# Mutations at the interface between an antibody Fv and a SecDF P1 head subdomain protein

The target is a SecDF P1 head subdomain domain-containing protein from a Phycisphaerae bacterium; the sequence may cover only one domain. The site spans helices, strands and loops, and mixes hydrophobic side chains with many acidic ones.

Target sequence: MRIRFILILLPLLMLGCNNSTGELFAIKPAWTMKMSGLTHYSLGNGLQIWVQESPIVTATDIKTARFVTDDLGNPAVRITLDPRGAERMSRFTEGHVSQPLAVFVDEALISAPVVTGQIGPDFLVMGLGDKSHAESFAERVGEMDLE

Starting Fv: VH: QVQLQQSGADLVRPGASVKLSCTASGFTLRYYHIHWVKQRPEQGLEWIGRILPKNGKAKYAPKFQDKATLTADTSSNTAYLQLSSLTSEDTAVYYCGRGTLLVSWGQGTTLTVSS VL: DIVMTQSQKLMSTSVGDRVSITCKASQIVSNTLAWYQQKPGQSPKPLIYLASNRATGVPDRFTGSGSGTDFTLTINNVQSDDLADYFCLQMSSDPYTFGAGTKLELK

The two are predicted to dock like this:
């Protein structure tokens, strides 16, 4: 395995963008404690997080996205990652239990779920507001042709 | 950096049509809803509609259903608002905005309809 | 259509004050509600999205709160740079609708 091709995320450096402008979706590492070099965000529930701006996964890692309703009837989007994105998510979350991930849609922070265990290729994205917004997101990212 | 660059101010006669443009830089227009908003001093802000360039589907506020046509050209990374049968009521500043949460806006285009 | 009512059209305040600007929906809306600041000759600047999240670069003295039909933008420790018009926007149901705005000025 070429872990040194985590440097293949270096194509993001070719974009010259600190916040990966134009990204439809990103999951970024986050902590509940202030740390040097991280960006501070406040969520509406009063939660304060400090975010590493280099993402773990982006929209280019999405294999499928589908609107679903969770067990409580809340709108959500089920994301399935491609194998490379799934590997990055799994490896990172194995060592990140009890800390949040920052979830961004359209470059806006929408949620910061706490990692409770290693996350595989499938997960739900919550916090997109209503059904219409969740369906819109699934439509936009579920059929991306990112050649 | 994300930018929405709108076409320059325009002066047109009643009864004409006009096509306003909104060109994206720093992102691929294809994957984002593009919204259009009309602003007049006495009427405030009014949502005209949105388009998803990926599939060309547009939604309109009922007030603008027969006034506005939203289109997009993904090859030029540009969205368009066409306004028909212009009247003095169409004199306004028109904004485009990006995304589901409307957190990025263009600089606005002033349209003046005058005889 | 959902009517968004900002009953306070003009508010006078002093630097350092705490100001609360309200927005009431004519029916229940989701948390897809935003607040914008606008100064003369400028496009609207996003302040709050999803009812309570701050947009990038917005100081923490701006807070959004509320749900259902009642929403509030609170500005703590008002600065002279905060003198502007403020609008709410509901994106819960088409057509999207704005409040008529609240102008904040110095006493």
């Amino acid at each position: 395995m070429r872990i040194r091709f985590i440097l293949i995320l270096l194509p993001l450096l070719m974009l010259g963008c600190n916040n990966s402008t134009g990204e439809l979706f990103a999951i970024k590492p986050a902590w509940t404690m202030k740390m040097s070099g991280l960006t501070h965000y406040s969520l509406g529930n009063g939660l304060q997080i400090w975010v590493q701006e280099s993402p773990i996964v982006t929209a280019t890692d999405i294999k499928t996205a589908r609107f679903v309703t969770d067990d409580l009837g809340n709108p959500a989007v089920r994301i399935t990652l491609d194998p490379r994105g799934a590997e990055r998510m799994s490896r990172f979350t194995e060592g990140h239990v009890s800390q949040p991930l920052a979830v961004f849609v359209d470059e806006a922070l929408i949620s910061a779920p706490v990692v409770t265990g290693q996350i595989g290729p499938d997960f739900l994205v919550m916090g997109l507001g209503d059904k219409s917004h969740a369906e819109s997101f699934a439509e936009r990212v579920g059929e991306m042709d990112l050649e | 950096q994300v930018q929405l660059q709108q076409s320059g101010a325009d002066l047109v006669r009643p009864g004409a049509s006009v096509k306003l443009s909104c060109t994206a830089s720093g992102f691929t227009l294809r994957y984002y809803h593009i919204h259009w908003v009309k602003q007049r001093p006495e009427q405030g802000l009014e949502w005209i509609g949105r388009i998803l360039p990926k599939n060309g589907k547009a939604k309109y506020a009922p007030k603008f259903q027969d006034k506005a046509t939203l289109t997009a050209d993904t090859s030029s990374n540009t969205a368009y608002l066409q306004l028909s049968s212009l009247t003095s009521e169409d004199t306004a500043v028109y904004y485009c905005g990006r995304g589901t949460l409307l957190v990025s806006w263009g600089q606005g285009t002033t349209l003046t309809v005058s005889s | 259509d959902i009517v968004m009512t900002q009953s306070q059209k003009l508010m006078s305040t002093s630097v350092g004050d705490r100001v609360s600007i309200t927005c009431k929906a004519s029916q229940i809306v989701s948390n897809t509600l935003a607040w914008y600041q606008q100064k003369p000759g400028q496009s609207p600047k996003p302040l709050i999205y999803l009812a309570s999240n701050r947009a990038t670069g917005v100081p923490d003295r701006f807070t959004g709160s509320g749900s259902g039909t009642d929403f509030t933008l609170t500005i703590n420790n008002v600065q002279s740079d905060d003198l502007a018009d403020y609008f709410c926007l509901q994106m819960s149901s088409d057509p999207y609708t704005f409040g008529a705005g609240t102008k904040l000025e110095l006493k």

Antibody residues are marked HC (heavy chain) or LC (light chain), and unmarked residues belong to the target. Numbering is sequential along each chain. All structures and binding changes are computational predictions, not experimental observations. Each design is made from, and compared with, the baseline, meaning the best design up to that point.

## Design 1: LC Met91Asn

LC Met91Asn, in CDR-L3, is predicted to bind worse than the starting Fv. The methionine only grazes Asp130 and His133, whereas the asparagine rests against His133 and hydrogen-bonds to it through its own backbone. Hydrogen bonds are lost elsewhere, including HC Thr100 to Asp106 and LC Ser30 to Asp130, which may outweigh the local gain.

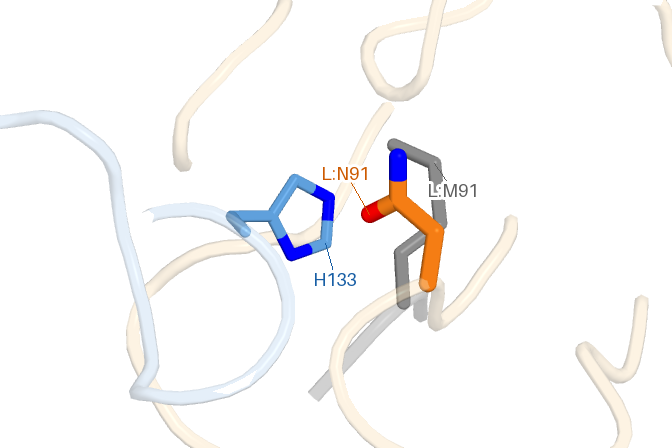
LC Met91Asn beside His133, with the old side chain gray, the new one orange and target residues blue. Dashes in these pictures mark polar contacts in a single prediction; the text counts only contacts that most of the models share.

## Design 2: HC Gly26Ala and HC Val103Leu

With HC Gly26Ala in CDR-H1 and HC Val103Leu in CDR-H3, predicted binding is improved, and this design becomes the baseline. The alanine comes just within reach of Thr21 and Gly22, while the marginal contact at HC 103 moves from Asp106 to Ala108. HC Lys54 gains a hydrogen bond to the Gly142 backbone, and HC Tyr31 leaves Met144. These small changes do not clearly explain the gain.

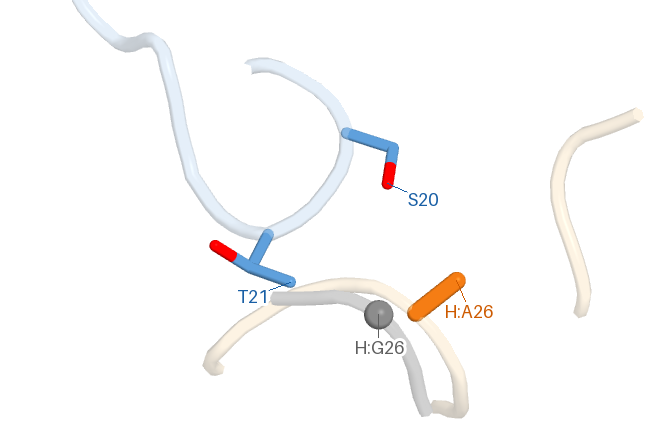
HC Gly26Ala near Ser20 and Thr21.

## Design 3: HC Leu52Ile and LC Arg54Val

Combining HC Leu52Ile (CDR-H2) with LC Arg54Val (CDR-L2) scores below the baseline. The leucine lies against Glu139 and Arg140, but isoleucine, which branches closer to the backbone, only skims Glu139. HC Thr100 also loses its hydrogen bond to Arg140. LC 54 has little contact with Ser42 in either model, so looser packing on the target helix is the likelier cause.

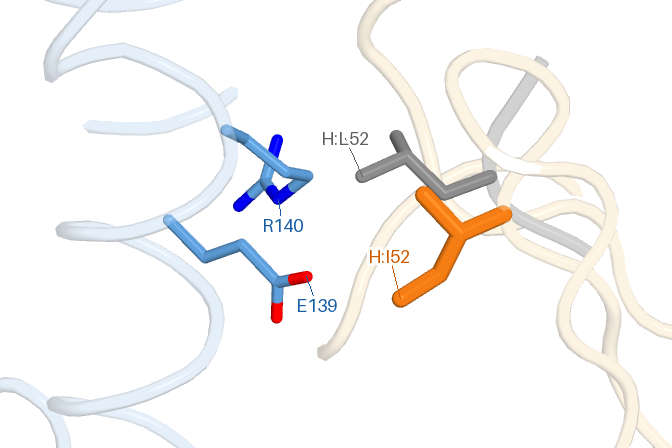
HC Leu52Ile with Glu139 and Arg140.

## Design 4: HC Thr100Ser and LC Asn31Ser

Predicted binding is essentially unchanged by HC Thr100Ser (CDR-H3) and LC Asn31Ser (CDR-L1), so the baseline stays. HC Ser100 keeps the backbone hydrogen bond to Asp106 and also bonds to it through its hydroxyl, perhaps offsetting the loss of threonine's contacts with His133 and Arg140. LC 31 remains at the fringe, near Gly129.

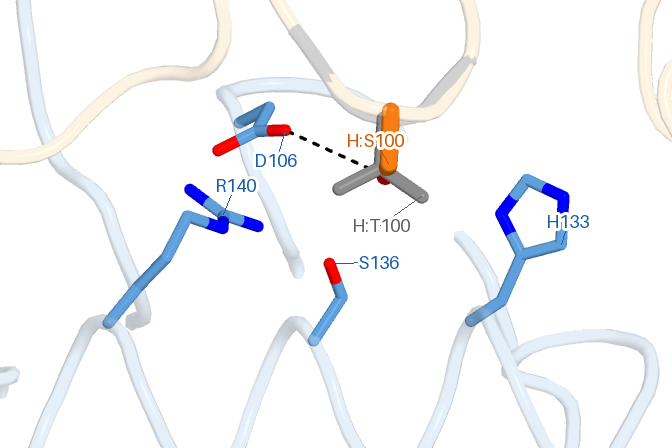
HC Thr100Ser among Asp106, His133, Ser136 and Arg140.

## Design 5: LC Thr32Lys and LC Ser52Ala

The design carrying LC Thr32Lys (CDR-L1) and LC Ser52Ala (CDR-L2) scores far below the baseline. Beforehand, LC Thr32 sits against Gly129 and His133 and hydrogen-bonds to Asp130, while LC Ser52 meets Gly44. The variant cannot be placed reliably on the target, so its contacts are unknown. Lysine may be too long for this spot, despite the nearby negative charge.

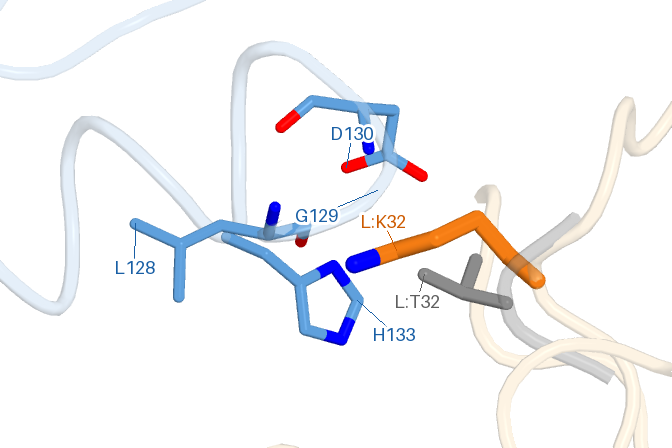
LC Thr32Lys, overlaid on the baseline pose, with Leu128, Gly129, Asp130 and His133.

## Design 6: HC Leu101Gln and LC Leu50Ile

HC Leu101Gln (CDR-H3) and LC Leu50Ile (CDR-L2) together reduce predicted binding. HC Leu101 lightly touches Ala108, Ile110 and His133, while the polar glutamine finds no stable partner. LC 50 keeps its contact with Ile110, but the pose shifts, and CDR-L1 loses contacts with Gly129 and Asp130. New hydrogen bonds from CDR-L3 to His133 apparently do not compensate.

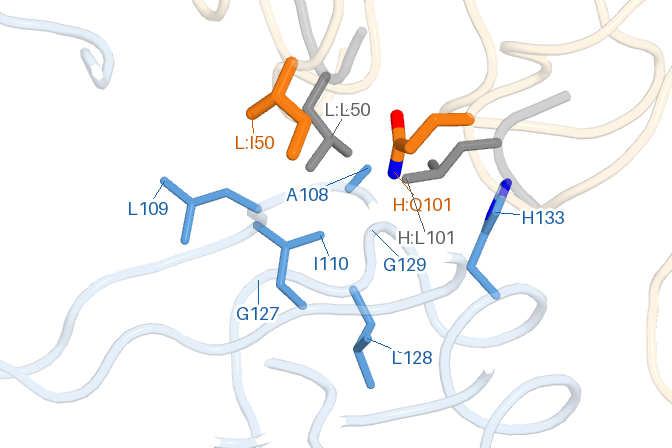
LC Leu50Ile and HC Leu101Gln near Ala108, Ile110, Leu128 and His133.

## Design 7: HC Tyr32Leu and LC Tyr96Ala

An Fv with HC Tyr32Leu (CDR-H1) and LC Tyr96Ala (CDR-L3) is predicted to bind worse. HC Tyr32 spans Gly22, Leu24 and Asp106 and hydrogen-bonds to the Glu23 backbone; leucine retains only Leu24. The alanine gives up a faint contact with His133, and CDR-H2 loses contacts with Glu139. Removing either ring could be responsible.

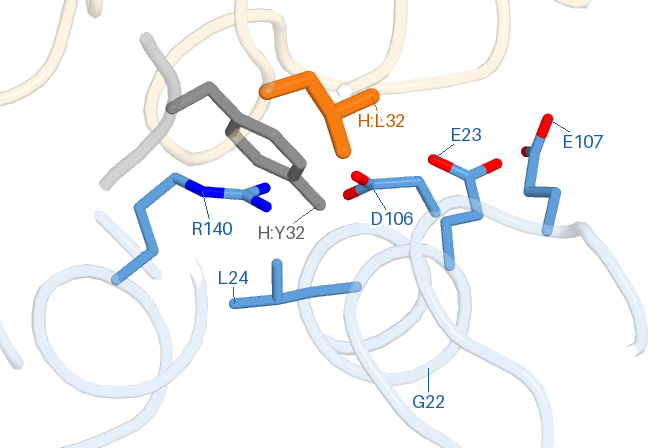
HC Tyr32Leu with Gly22, Glu23, Leu24 and Asp106.

## Design 8: HC Thr100Tyr

HC Thr100Tyr, in CDR-H3, scores above the baseline and is carried forward. Tyrosine preserves the packing against His133 and the backbone hydrogen bond to Asp106. It also reaches Val105 and Leu128 and hydrogen-bonds to the Leu128 backbone. The ring probably fills hydrophobic space beyond threonine's reach, repaying the lost hydrogen bonds to His133 and Arg140.

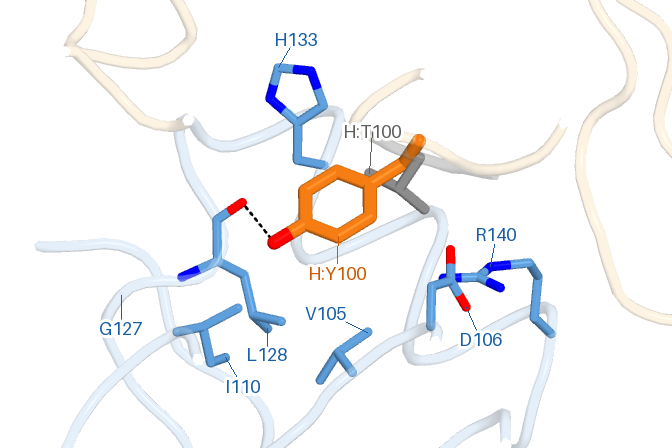
HC Thr100Tyr among Val105, Asp106, Leu128, His133 and Arg140.

## Design 9: HC Tyr100Thr and LC Thr32His

Predicted binding is greatly reduced when the reversion HC Tyr100Thr is paired with LC Thr32His. HC 100 loses Val105 and Leu128. The histidine contacts Leu128 and Gly129 in place of His133 and takes over the hydrogen bond to the Leu128 backbone, yet does not make up for the tyrosine. The drop exceeds the gain in design 8, suggesting that histidine carries its own cost.

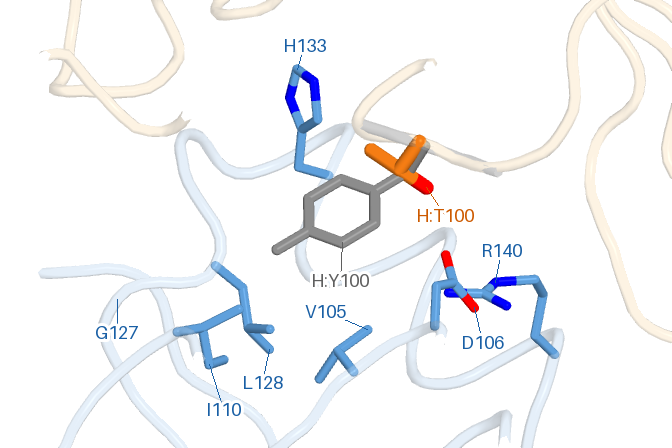
HC Tyr100Thr with Val105, Asp106, Leu128 and His133.

## Design 10: LC Leu50Tyr

LC Leu50Tyr, in CDR-L2, is predicted to bind much worse. The new ring keeps Ile110, adds Leu128, and hydrogen-bonds to His133 and the Leu128 backbone. However, HC Tyr100 now engages Ser132 and loses both its Val105 contact and its backbone bond to Asp106, and a salt bridge from HC Lys57 to Glu139 breaks. The two tyrosines appear to compete for the space beside Leu128.

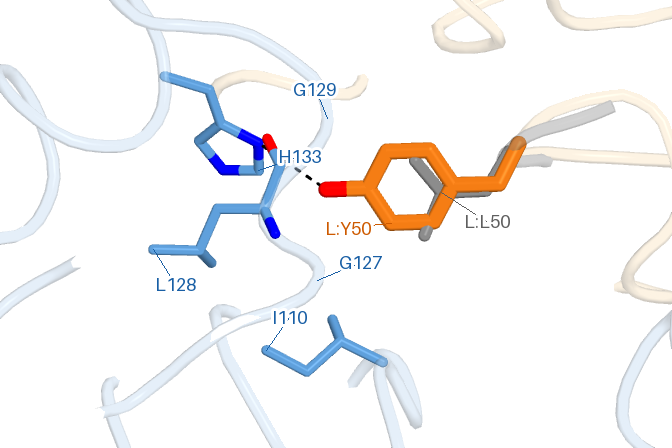
LC Leu50Tyr near Ile110, Leu128 and His133.

## Design 11: HC Tyr32Phe and HC Tyr100Asn

The pair HC Tyr32Phe and HC Tyr100Asn scores below the baseline. Phenylalanine meets Leu24 and Asp106 just as the tyrosine does. Asparagine holds on to Asp106 and His133 but falls short of Val105 and Leu128, and LC Leu50 parts from Ile110. Lost hydrophobic packing is a plausible cause, although the mutations are not tested separately.

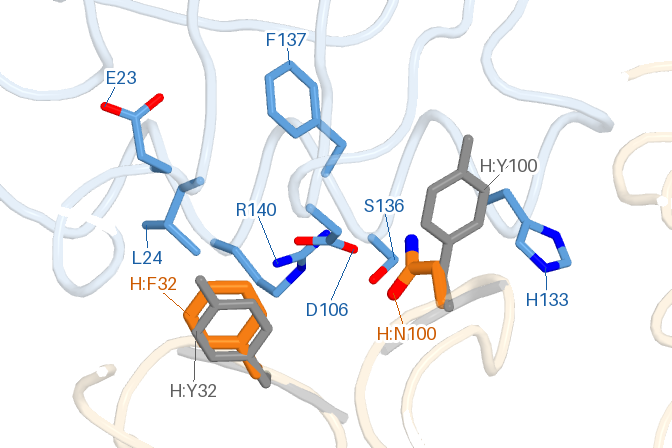
HC Tyr100Asn and HC Tyr32Phe with Leu24, Asp106, His133 and Arg140.

## Design 12: HC Tyr31Ala and HC Tyr32Met

The adjacent CDR-H1 mutations HC Tyr31Ala and HC Tyr32Met improve predicted binding, and both enter the baseline. Alanine gives up Met144 but keeps Leu24 and the backbone hydrogen bond to Arg140, which needs no ring. Methionine leaves Leu24 and lies along Glu23, Asp106 and Glu107, while CDR-H2 loses contacts with Glu139. The flexible methionine may follow this surface better than a ring or a branched leucine, but the gain belongs to the pair.

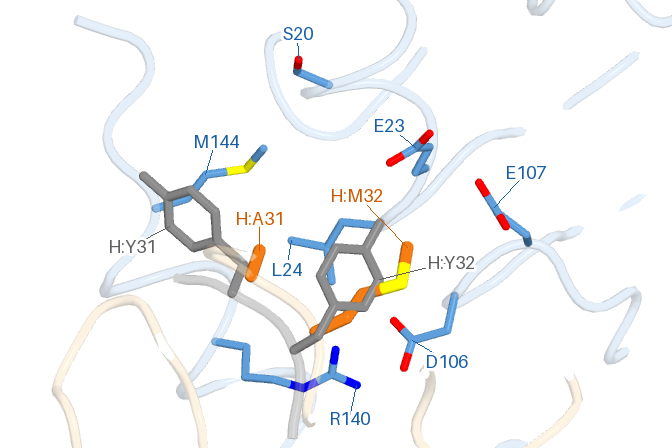
HC Tyr32Met and HC Tyr31Ala among Glu23, Leu24, Asp106, Glu107, Arg140 and Met144.

## Design 13: HC Thr28Asp and LC Tyr96Leu

With HC Thr28Asp (CDR-H1) and LC Tyr96Leu (CDR-L3), predicted binding is reduced. The threonine rests on Ser20, whereas aspartate only brushes Asn18, Asn19 and Ser20. LC Tyr96 hydrogen-bonds to His133 in this baseline, which a leucine side chain cannot do. Either loss may contribute.

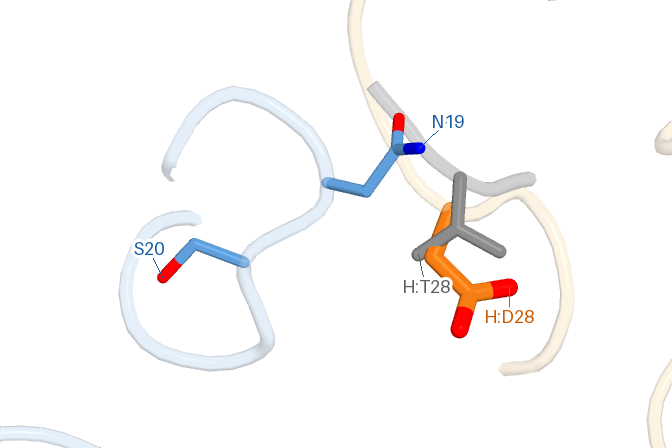
HC Thr28Asp beside Asn19 and Ser20.

## Design 14: HC Leu52Tyr and HC Arg98Asn

HC Leu52Tyr (CDR-H2) plus HC Arg98Asn (CDR-H3) is predicted to bind worse. Tyrosine contacts Arg140 as leucine does and adds no partner. The arginine forms salt bridges with Glu23 and Glu107, while the shorter, neutral asparagine makes no lasting contact. Lost charge pairing is the likeliest explanation, although the hydrogen bond from LC Tyr96 to His133 also disappears.

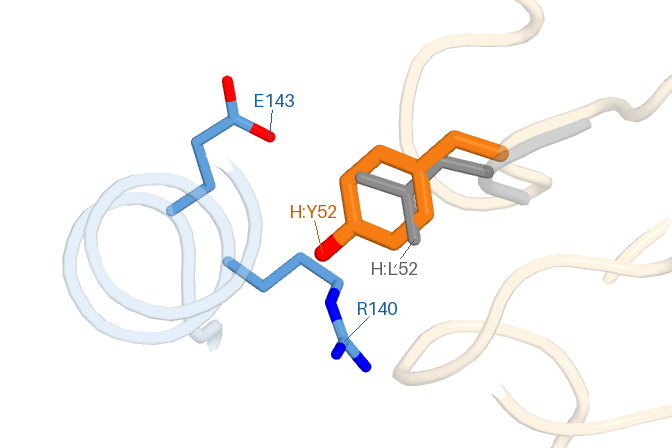
HC Leu52Tyr with Arg140 and Glu143.

## Design 15: HC Arg30Asn and HC Gly99Tyr

Introducing HC Arg30Asn (CDR-H1) and HC Gly99Tyr (CDR-H3) sharply reduces predicted binding. HC 30 merely swaps a glancing contact with Asp145 for one with Ser20. Where glycine scarcely reaches Asp106, tyrosine presses against Asp106 and Glu107 and hydrogen-bonds to the latter. Meanwhile, HC Met32 loses Glu107, and LC Tyr96 loses its bond to His133. The ring may crowd its neighbours, or the loop may need glycine's flexibility.

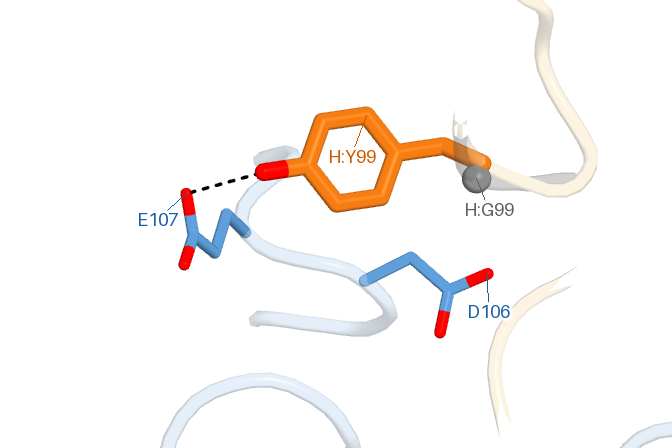
HC Gly99Tyr beside Asp106 and Glu107.

## The final design and what the target favors

Design 12 is the best overall and is predicted to bind far better than the start, with a confidently modelled interface. It carries HC Gly26Ala, HC Tyr31Ala, HC Tyr32Met, HC Thr100Tyr and HC Val103Leu, with the LC unchanged.

Final Fv: VH: QVQLQQSGADLVRPGASVKLSCTASAFTLRAMHIHWVKQRPEQGLEWIGRILPKNGKAKYAPKFQDKATLTADTSSNTAYLQLSSLTSEDTAVYYCGRGYLLLSWGQGTTLTVSS VL: DIVMTQSQKLMSTSVGDRVSITCKASQIVSNTLAWYQQKPGQSPKPLIYLASNRATGVPDRFTGSGSGTDFTLTINNVQSDDLADYFCLQMSSDPYTFGAGTKLELK

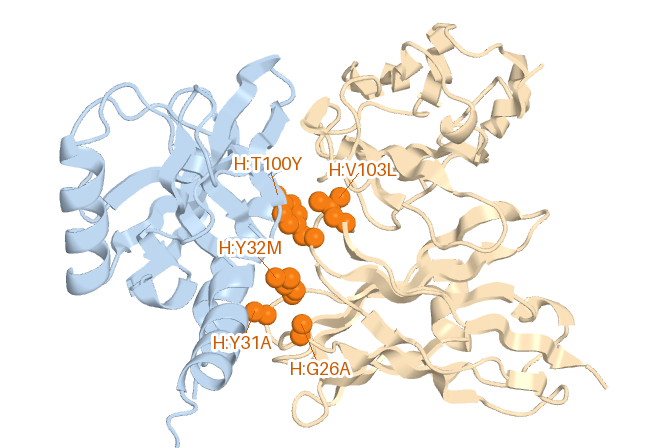
The final complex, with the target pale blue, the Fv pale orange and side chains that differ from the start as orange spheres.

The predictions favor a CDR-H3 that combines charge pairing with aromatic packing: arginine at HC 98 for Glu23 and Glu107, and tyrosine at HC 100 for Val105, Asp106, Leu128 and His133. That tyrosine is the only gain traced to a single mutation. In CDR-H1, they favor a small HC Ala31 together with a flexible HC Met32, while HC Leu52 in CDR-H2 covers Arg140.

The favored LC places LC Tyr49 and LC Leu50 on the hydrophobic strand from Ala108 to Ile110. Small polar LC Ser30 and LC Thr32 meet Asp130 and His133, respectively, and LC Tyr96 hydrogen-bonds to His133.

The predictions disfavor tyrosine at LC 50 alongside HC Tyr100. Paired mutations also argue, less directly, against bulky residues at LC 32 or HC 99 and against removing the charge at HC 98. Extra contacts appear worthwhile only when they leave the central CDR-H3 interactions and their neighbours room to fit.